# Editing a nanobody against an Aquimarina T9SS sorting domain protein

An arginine on one of the target's strands is the landmark of this site, offering a positive charge and hydrogen-bond donors beside a patch of methionine, leucine and isoleucine side chains. The target is a T9SS type A sorting domain-containing protein from Aquimarina sp. RZ0, possibly just one domain of it, and the binder is a 125-residue nanobody. All structures and outcomes here come from computation, and no affinity has been measured.

Target sequence: MLMFVLYIIDNNDTFDGINIYPNPIISTISISLEEINDSSVQIMNIIGNVIIDKKMESKMTHIDLQDMPKGMYLMRIRSNNKTVIKKVIKE

Starting nanobody: QVQLVESGGGSVQAGGSLRLSCAASGYIDDVIQMGWFRQAPGKEREGVAALIPVLDITYYADSVKGRFTVSLDNAKNTVYLQMNSLKPEDTALYYCAASTSPVPGIPPPEDVNYWGQGTQVTVSA

Predicted complex (target, then binder):
């Protein structure tokens, strides 16, 4: 396990109460929502391949990314007709 | 649904400049990549420029590098194409495009999810 790196939670977008941590990611990313309504998360590489596509059944979701190659990724969270897209770094 | 409305086309002499605008509205939160395509009469639609705002990445076709600049005004949800040193071969119908997936480079037309109706650019010798 590599040393933990400081993560940055991106600035607010259209979803209040969405927290994504840590970023950079070492092994697990956590996503916190204020409400669940047809909510999902995707993680894509920068060439558009979807690596994770998961329905969120809880206000707190943990995703194990330990086996994911290091690099830059895009994360899309869809909930209640809103979408948040964040840059995430896997270390 | 995403709506894209282009403006700023027109006629200009070779060597001149134009700035195209593309106003985006609707469910634009899901858009990852935006760009510009063009189609001259009798030719296939070709990519001109693209950007992925969240990554701060831009791409250009070789034929326009150094002459065209794509940019985004996030507050207005408007993408611009600044076209300098225009040549007669730049004459085409210019389309704004949006995609919900990233690709490296300018996406092929089949990966574009939303198209504008186009704005005509005519460059005379």
């Amino acid at each position: 396990m590599l040393m933990f790196v400081l993560y940055i939670i991106d600035n607010n977008d259209t979803f209040d109460g969405i927290n994504i941590y840590p970023n950079p990611i070492i092994s697990t990313i956590s996503i916190s929502l204020e409400e669940i309504n047809d909510s999902s998360v995707q993680i894509m590489n920068i060439i558009g391949n979807v690596i994770i596509d998961k329905k969120m059944e809880s206000k707190m979701t943990h995703i194990d990314l330990q086996d994911m190659p290091k690099g830059m990724y895009l994360m899309r969270i869809r909930s209640n007709n809103k979408t948040v897209i964040k840059k995430v770094i896997k270390e | 649904q995403v709506q894209l409305v282009e403006s700023g086309g027109g006629s200009v002499q070779a060597g001149g400049s134009l700035r195209l605008s593309c106003a985006a509205s609707g469910y634009i939160d899901d858009v990852i990549q935006m760009g510009w395509f063009r189609q001259a009469p009798g030719k296939e639609r070709e990519g001109v420029a693209a950007l992925i705002p969240v990554l701060d990445i831009t791409y250009y076709a070789d034929s326009v590098k150094g002459r065209f600049t794509v940019s985004l005004d996030n507050a207005k949800n408007t993408v611009y194409l600044q076209m300098n040193s225009l040549k007669p071969e730049d004459t085409a119908l210019y389309y704004c495009a949006a995609s919900t997936s990233p690709v490296p480079g300018i996406p092929p037309p089949e990966d574009v999810n939303y198209w504008g109706q186009g704005t005509q650019v005519t460059v005379s010798a």

Numbering runs sequentially along each chain and follows no antibody scheme. The landmark arginine is target R76, which the binder's D30 meets from CDR1. The hydrophobic patch includes target M44, M72, L74 and I85, with I46 and I47 on a neighbouring loop. Each mutant is made from, and compared with, the best design so far, which we call the reference. Every edit is to the binder.

## I106V

Against the reference, I106V is predicted to come out ahead. Neither isoleucine nor valine at this CDR3 position keeps in contact with the target, but binder P102 gains a contact with target M44. The benefit is presumably indirect, perhaps through how the loop settles. This mutant becomes the reference.

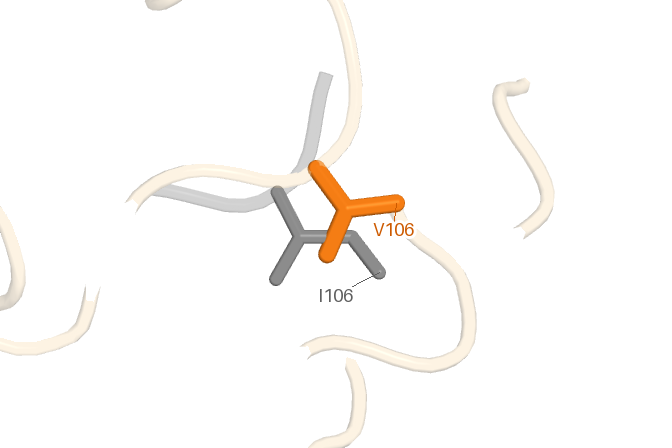
I106V, with no target residue near enough to draw; close-ups show the old side chain in gray, the new in orange and target residues in blue. The close-ups each come from a single predicted structure, whose polar contacts are dashed; some don't hold up in repeat predictions, and the text doesn't count them.

## V54Q

If you make V54Q, predicted binding drops sharply. In CDR2, valine lies against target I85 and K86, whereas the glutamine mutant cannot be placed reliably on the target. A longer, polar side chain probably suits this nonpolar contact poorly. V54 stays.

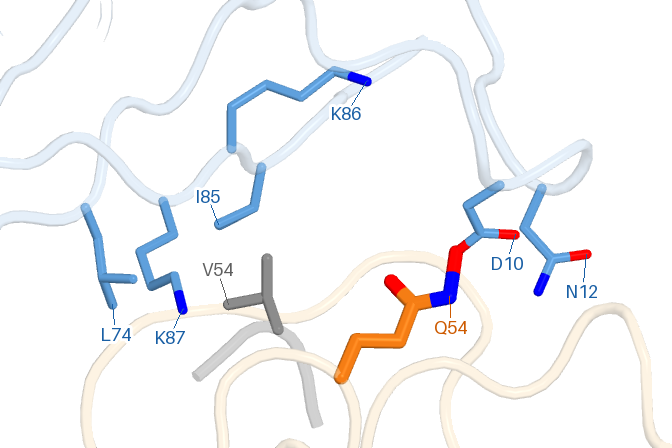
V54Q with target D10, N12, L74, I85, K86 and K87.

## D30S

The D30S mutant's computed affinity is far lower than the reference's. Aspartate forms salt bridges with target R76 and R78 and hydrogen-bonds to T83, while its backbone also bonds to R76. With serine, no dependable binding arrangement emerges. A hydroxyl apparently cannot stand in for the negative charge, so we keep D30.

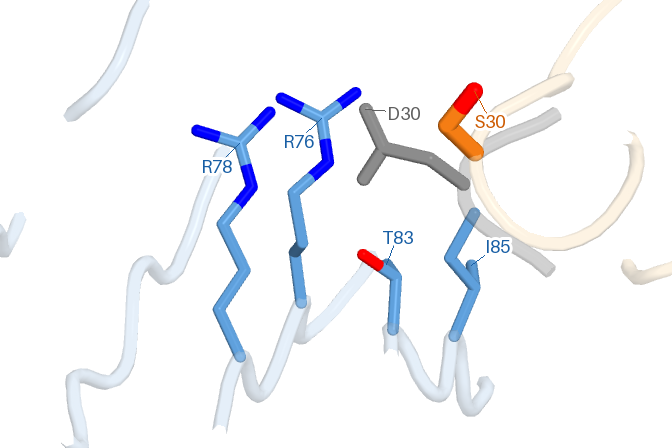
D30S with target R76, R78, T83 and I85.

## V103M

Introduced into CDR3, V103M is predicted to be neutral for binding. Valine has no lasting contact with the target, and the longer methionine finds none either. The reference is unchanged.

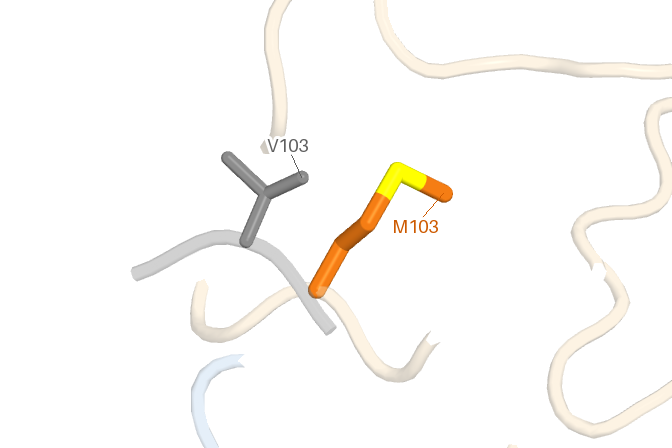
V103M, with no target residue close enough to show.

## D30G

Here is what D30G does in the model: it greatly lowers affinity. Glycine removes the side chain that pairs with target R76 and R78, and the complex becomes uncertain. Serine and glycine both lack the carboxylate, which strengthens the inference that this charge anchors CDR1. D30 stays.

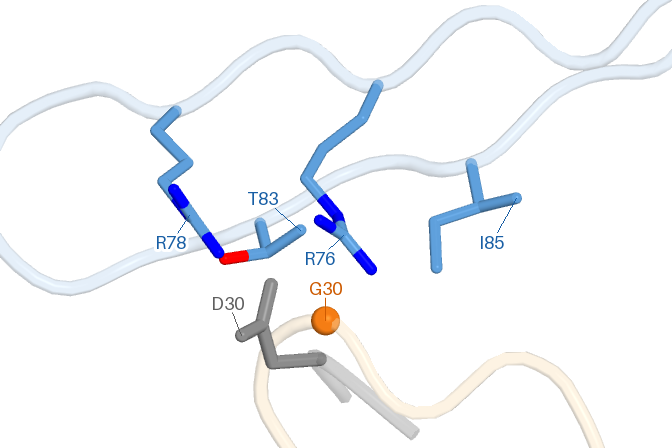
D30G, laid onto the reference's pose, with target R76, R78, T83 and I85.

## P104E

In predicted binding, P104E roughly matches the reference. The CDR3 proline rests against target I47, while glutamate only grazes I46 and I47. Giving up the proline's contact seems to cost little, and a charge has no evident partner among these isoleucines. The edit is not kept.

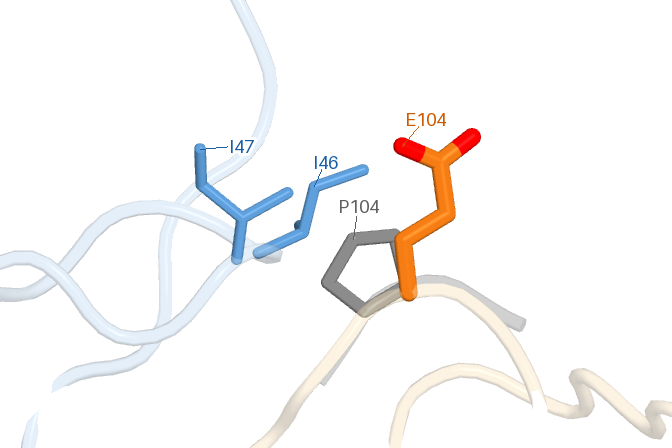
P104E with target I46 and I47.

## I32V

Make I32V, and expected binding falls steeply. From CDR1, isoleucine reaches into the patch formed by target M44, L74 and I85. Valine is only one carbon smaller, yet this mutant has no trustworthy placement. The likely lesson is that the patch needs filling closely, so even a conservative edit can be costly. We retain I32.

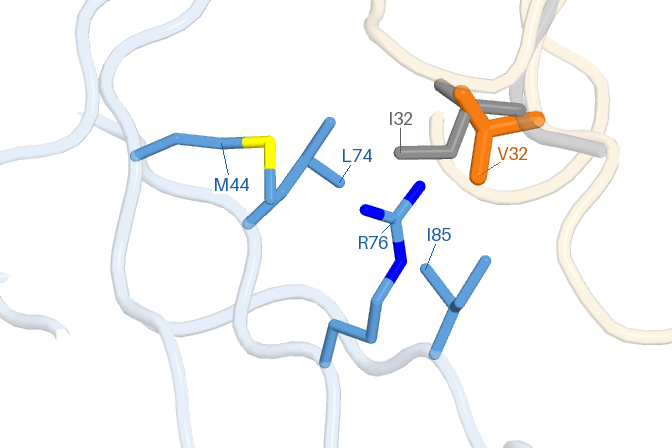
I32V, laid onto the reference's pose, with target M44, L74, R76 and I85.

## P102K

The P102K mutant's affinity appears far lower in the prediction. Proline sits in CDR3 against target M44, I46, G48 and L74, and with lysine the model settles on no convincing complex. The edit both puts a charge on a nonpolar surface and removes a backbone constraint, and either could be responsible. P102 stays.

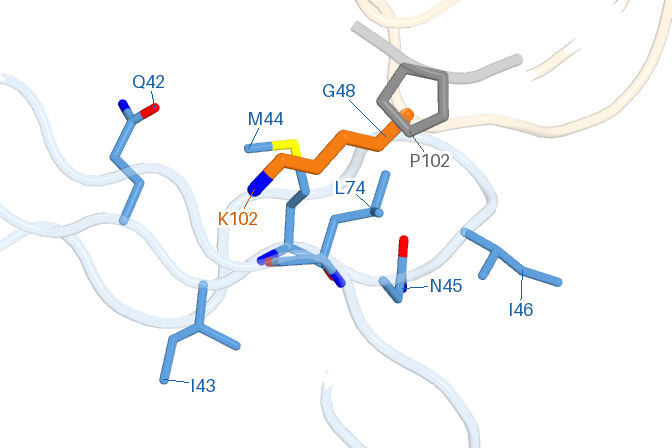
P102K, laid onto the reference's pose, with target Q42, I43, M44, N45, I46, G48 and L74.

## L55M

L55M is a predicted setback for binding. In CDR2, leucine contacts target M72, L74 and K87; methionine keeps M72 and L74 but trades K87 for I46. Binder D30 also loses its backbone hydrogen bond to target R76, suggesting that a different shape here shifts the fit elsewhere. We keep leucine.

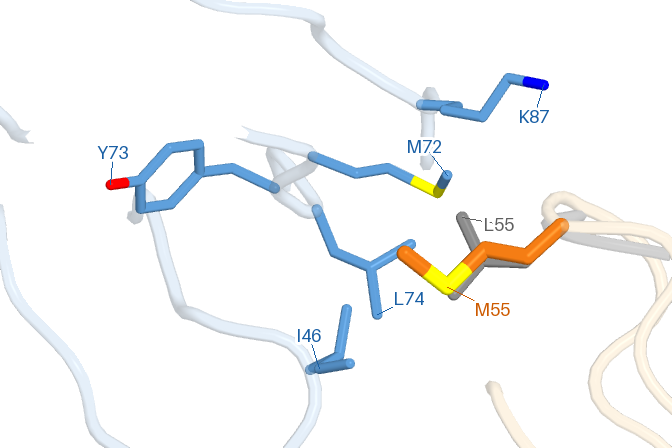
L55M with target I46, M72, Y73, L74 and K87.

## V103S

As for V103S, it raises the computed affinity. Valine makes no sustained contact, while serine just brushes target I46 and I47. So light a touch hardly explains the gain, though a small polar residue may suit this part of CDR3 better than valine or methionine. The reference now carries I106V+V103S.

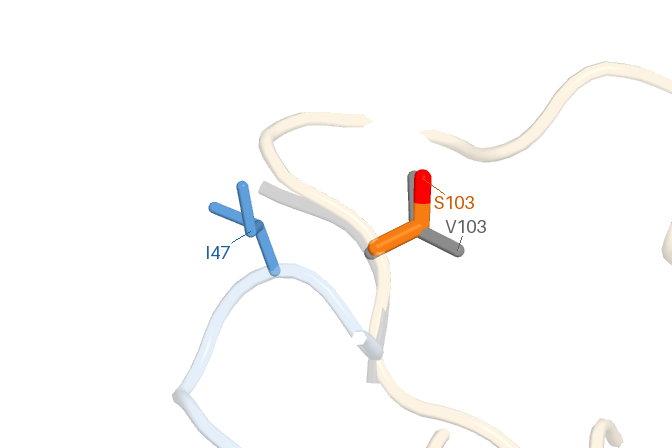
V103S with target I47.

## V31T

Set against the reference, V31T is predicted to perform far worse. This CDR1 valine only skims target I85, yet the threonine mutant has no reliable bound position. The contacts do not account for so large a loss. Swapping a methyl for a hydroxyl might disturb the loop between binder D30 and I32. V31 stays.

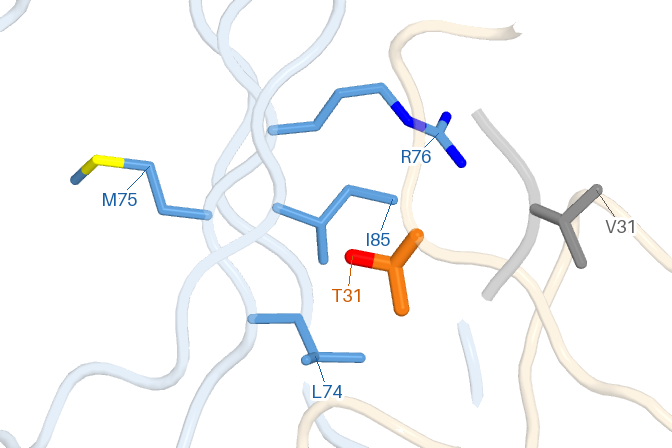
V31T, laid onto the reference's pose, with target L74, M75, R76 and I85.

## D29H

If you make D29H, modelled binding goes down. The CDR1 aspartate lies against target T83, whereas histidine makes only glancing contact with T83 and I85, and binder D30 loses its hydrogen bond to T83. The ring may fit less well, or the lost negative charge may matter near the target's arginines. D29 is retained.

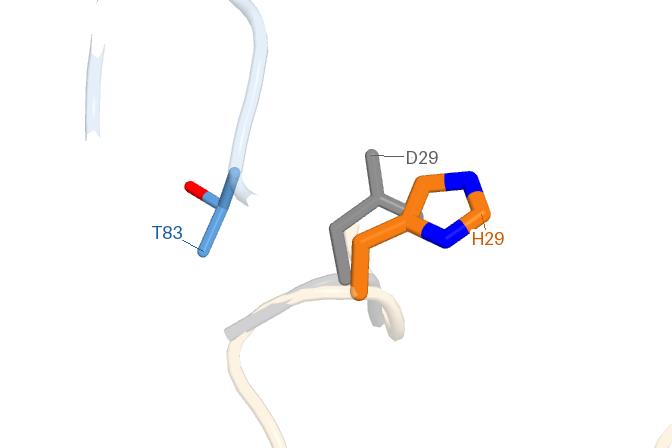
D29H with target T83.

## P104G

The P104G mutant's predicted affinity is higher than the reference's. Proline's contact with target I47 gives way to a hydrogen bond between the backbones of binder G104 and target I46. Unlike proline, glycine has a backbone NH. Glutamate has one too and brings no gain, so glycine's small size or flexibility probably allows the close approach. The reference becomes I106V+V103S+P104G.

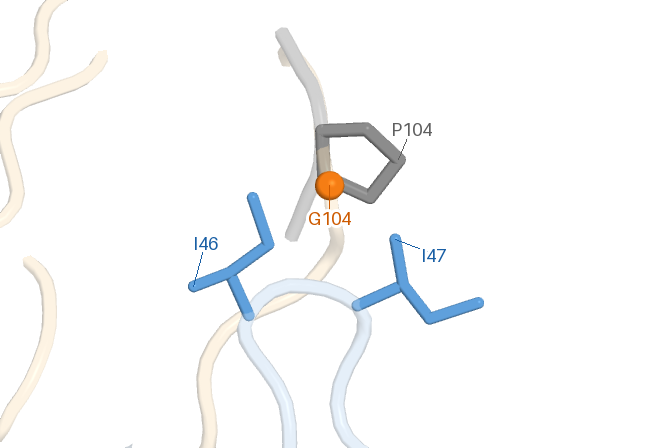
P104G with target I46 and I47.

## I32L

Introduced into CDR1, I32L is expected to weaken binding. Leucine meets the same target residues as isoleucine, M44, L74 and I85, so the contacts alone do not explain the loss. Taken with the valine mutant, it suggests that both size and branching matter here. I32 stays.

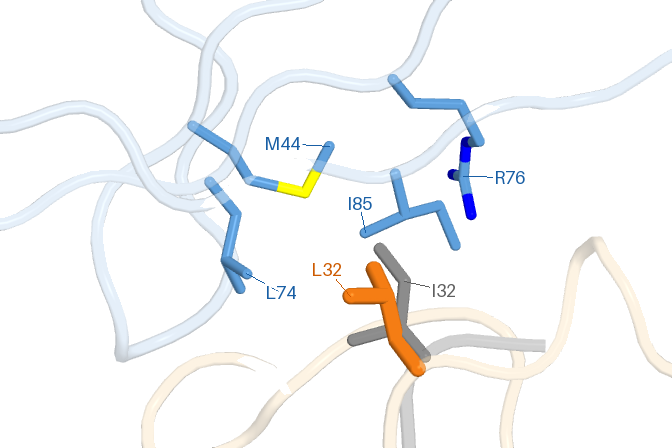
I32L with target M44, L74, R76 and I85.

## I57F

Here is the prediction for I57F: affinity stays about the same. In CDR2, isoleucine is at the edge of contact with target M72, and phenylalanine rests against it more fully. However, binder V54 loses contact with target L74 and K87, so the gain and loss may cancel. The edit is not carried forward.

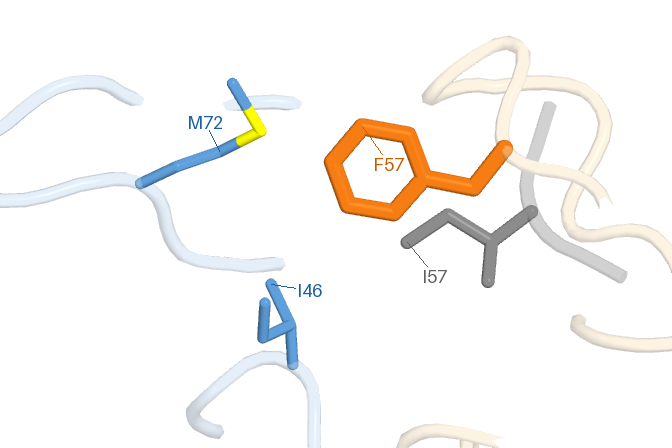
I57F with target I46 and M72.

## Y27N

Y27N stands about level with the reference in predicted binding. The CDR1 tyrosine touches target N81 and hydrogen-bonds to T83, while asparagine holds no consistent contact. Those interactions evidently contribute little, a reminder that a visible hydrogen bond need not be an important one. The reference keeps Y27.

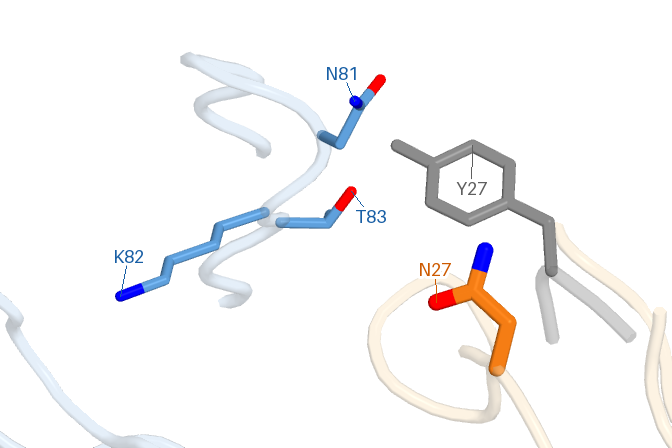
Y27N with target N81, K82 and T83.

## Y27W

Make Y27W, and computed binding hardly moves. Tryptophan gives up tyrosine's hydrogen bond to target T83 and only brushes N81, while binder D29 gains a hydrogen bond to the T83 backbone. With both a smaller and a larger residue tolerated, position 27 looks peripheral. The reference is unchanged.

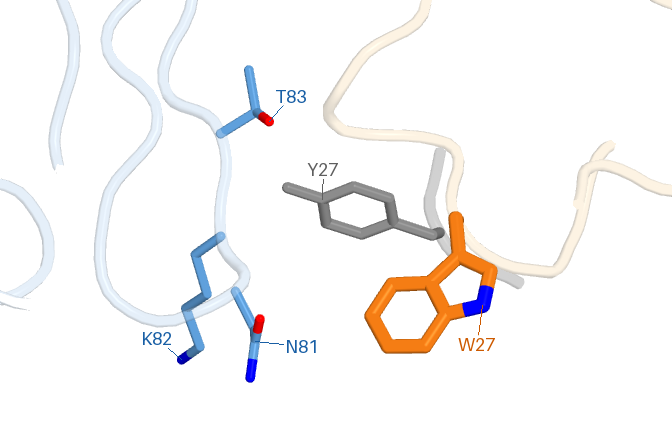
Y27W with target N81, K82 and T83.

## L55Y

The L55Y mutant's modelled affinity is much lower. Tyrosine keeps leucine's contacts with target I46, M72, L74 and K87, adds Y73 and hydrogen-bonds to the L74 backbone. But binder P102 loses target L74, and binder G104 loses its backbone bond to target I46. The bulky ring may displace CDR3. As with methionine, the cost appears to fall on another loop, and L55 stays.

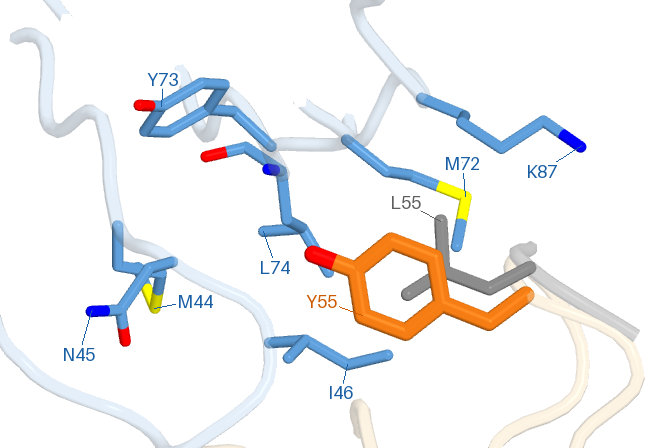
L55Y with target M44, N45, I46, M72, Y73, L74 and K87.

## V54N

V54N is a large setback for predicted binding. In the current reference, valine contacts target L74, I85, K86 and K87. Asparagine keeps only the L74 contact and forms a hydrogen bond to the I85 backbone. Together with the glutamine mutant, this suggests that a polar amide cannot replace compact nonpolar packing here. We keep V54.

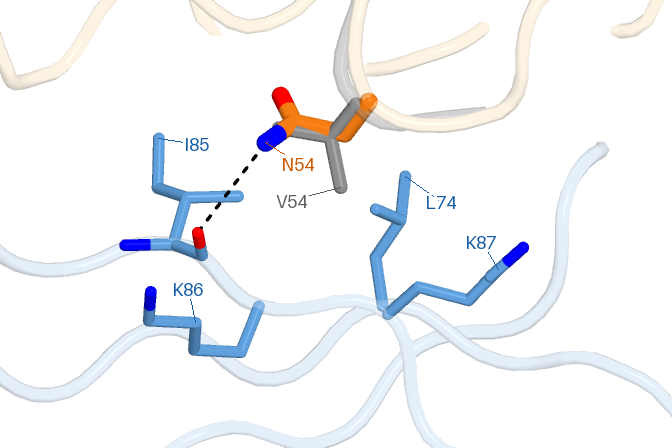
V54N with target L74, I85, K86 and K87.

## The final design and what the target wants

The best design overall is I106V+V103S+P104G, with all three edits in CDR3. It is predicted to bind far better than the starting nanobody, although confidence in its modelled interface is only moderate.

Final nanobody: QVQLVESGGGSVQAGGSLRLSCAASGYIDDVIQMGWFRQAPGKEREGVAALIPVLDITYYADSVKGRFTVSLDNAKNTVYLQMNSLKPEDTALYYCAASTSPSGGVPPPEDVNYWGQGTQVTVSA

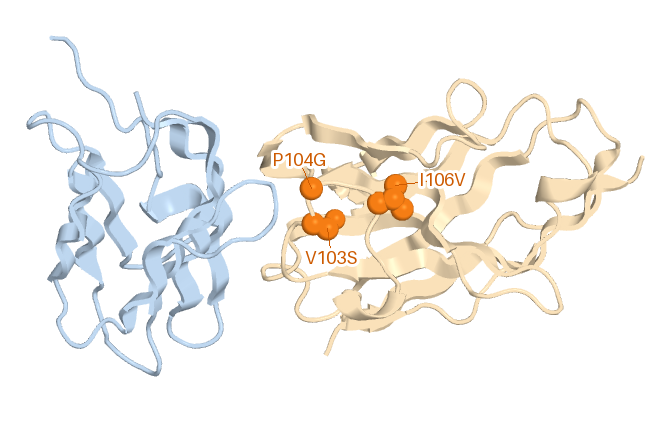
The whole final complex, with the target in pale blue, the binder in pale orange and the side chains that differ from the start as orange spheres.

The predictions favor a charged anchor beside a closely fitted hydrophobic core. The anchor is binder D30, whose carboxylate pairs with target R76 and R78, with D29 preferred to histidine next door. The backbones of binder D30 and T100 also bond to R76, though T100 is untested.

In the core, the predictions favor isoleucine at binder position 32 against target M44, L74 and I85, and valine beside it at 31. They favor compact, nonpolar V54 along target I85 to K87, L55 against target M72 and L74, and P102 against target M44, I46, G48 and L74.

Near the target's I46 and I47, smaller CDR3 residues are preferred: serine at 103, glycine at 104 for a backbone hydrogen bond, and valine at 106, which seems to act indirectly. Binder positions 27 and 57 tolerate the replacements tried without gaining from them.

The predictions argue against removing the charge at 30, placing polar or charged side chains at 31, 54 or 102, and altering the size or shape of the residues at 32 and 55, even when the replacement makes new contacts of its own.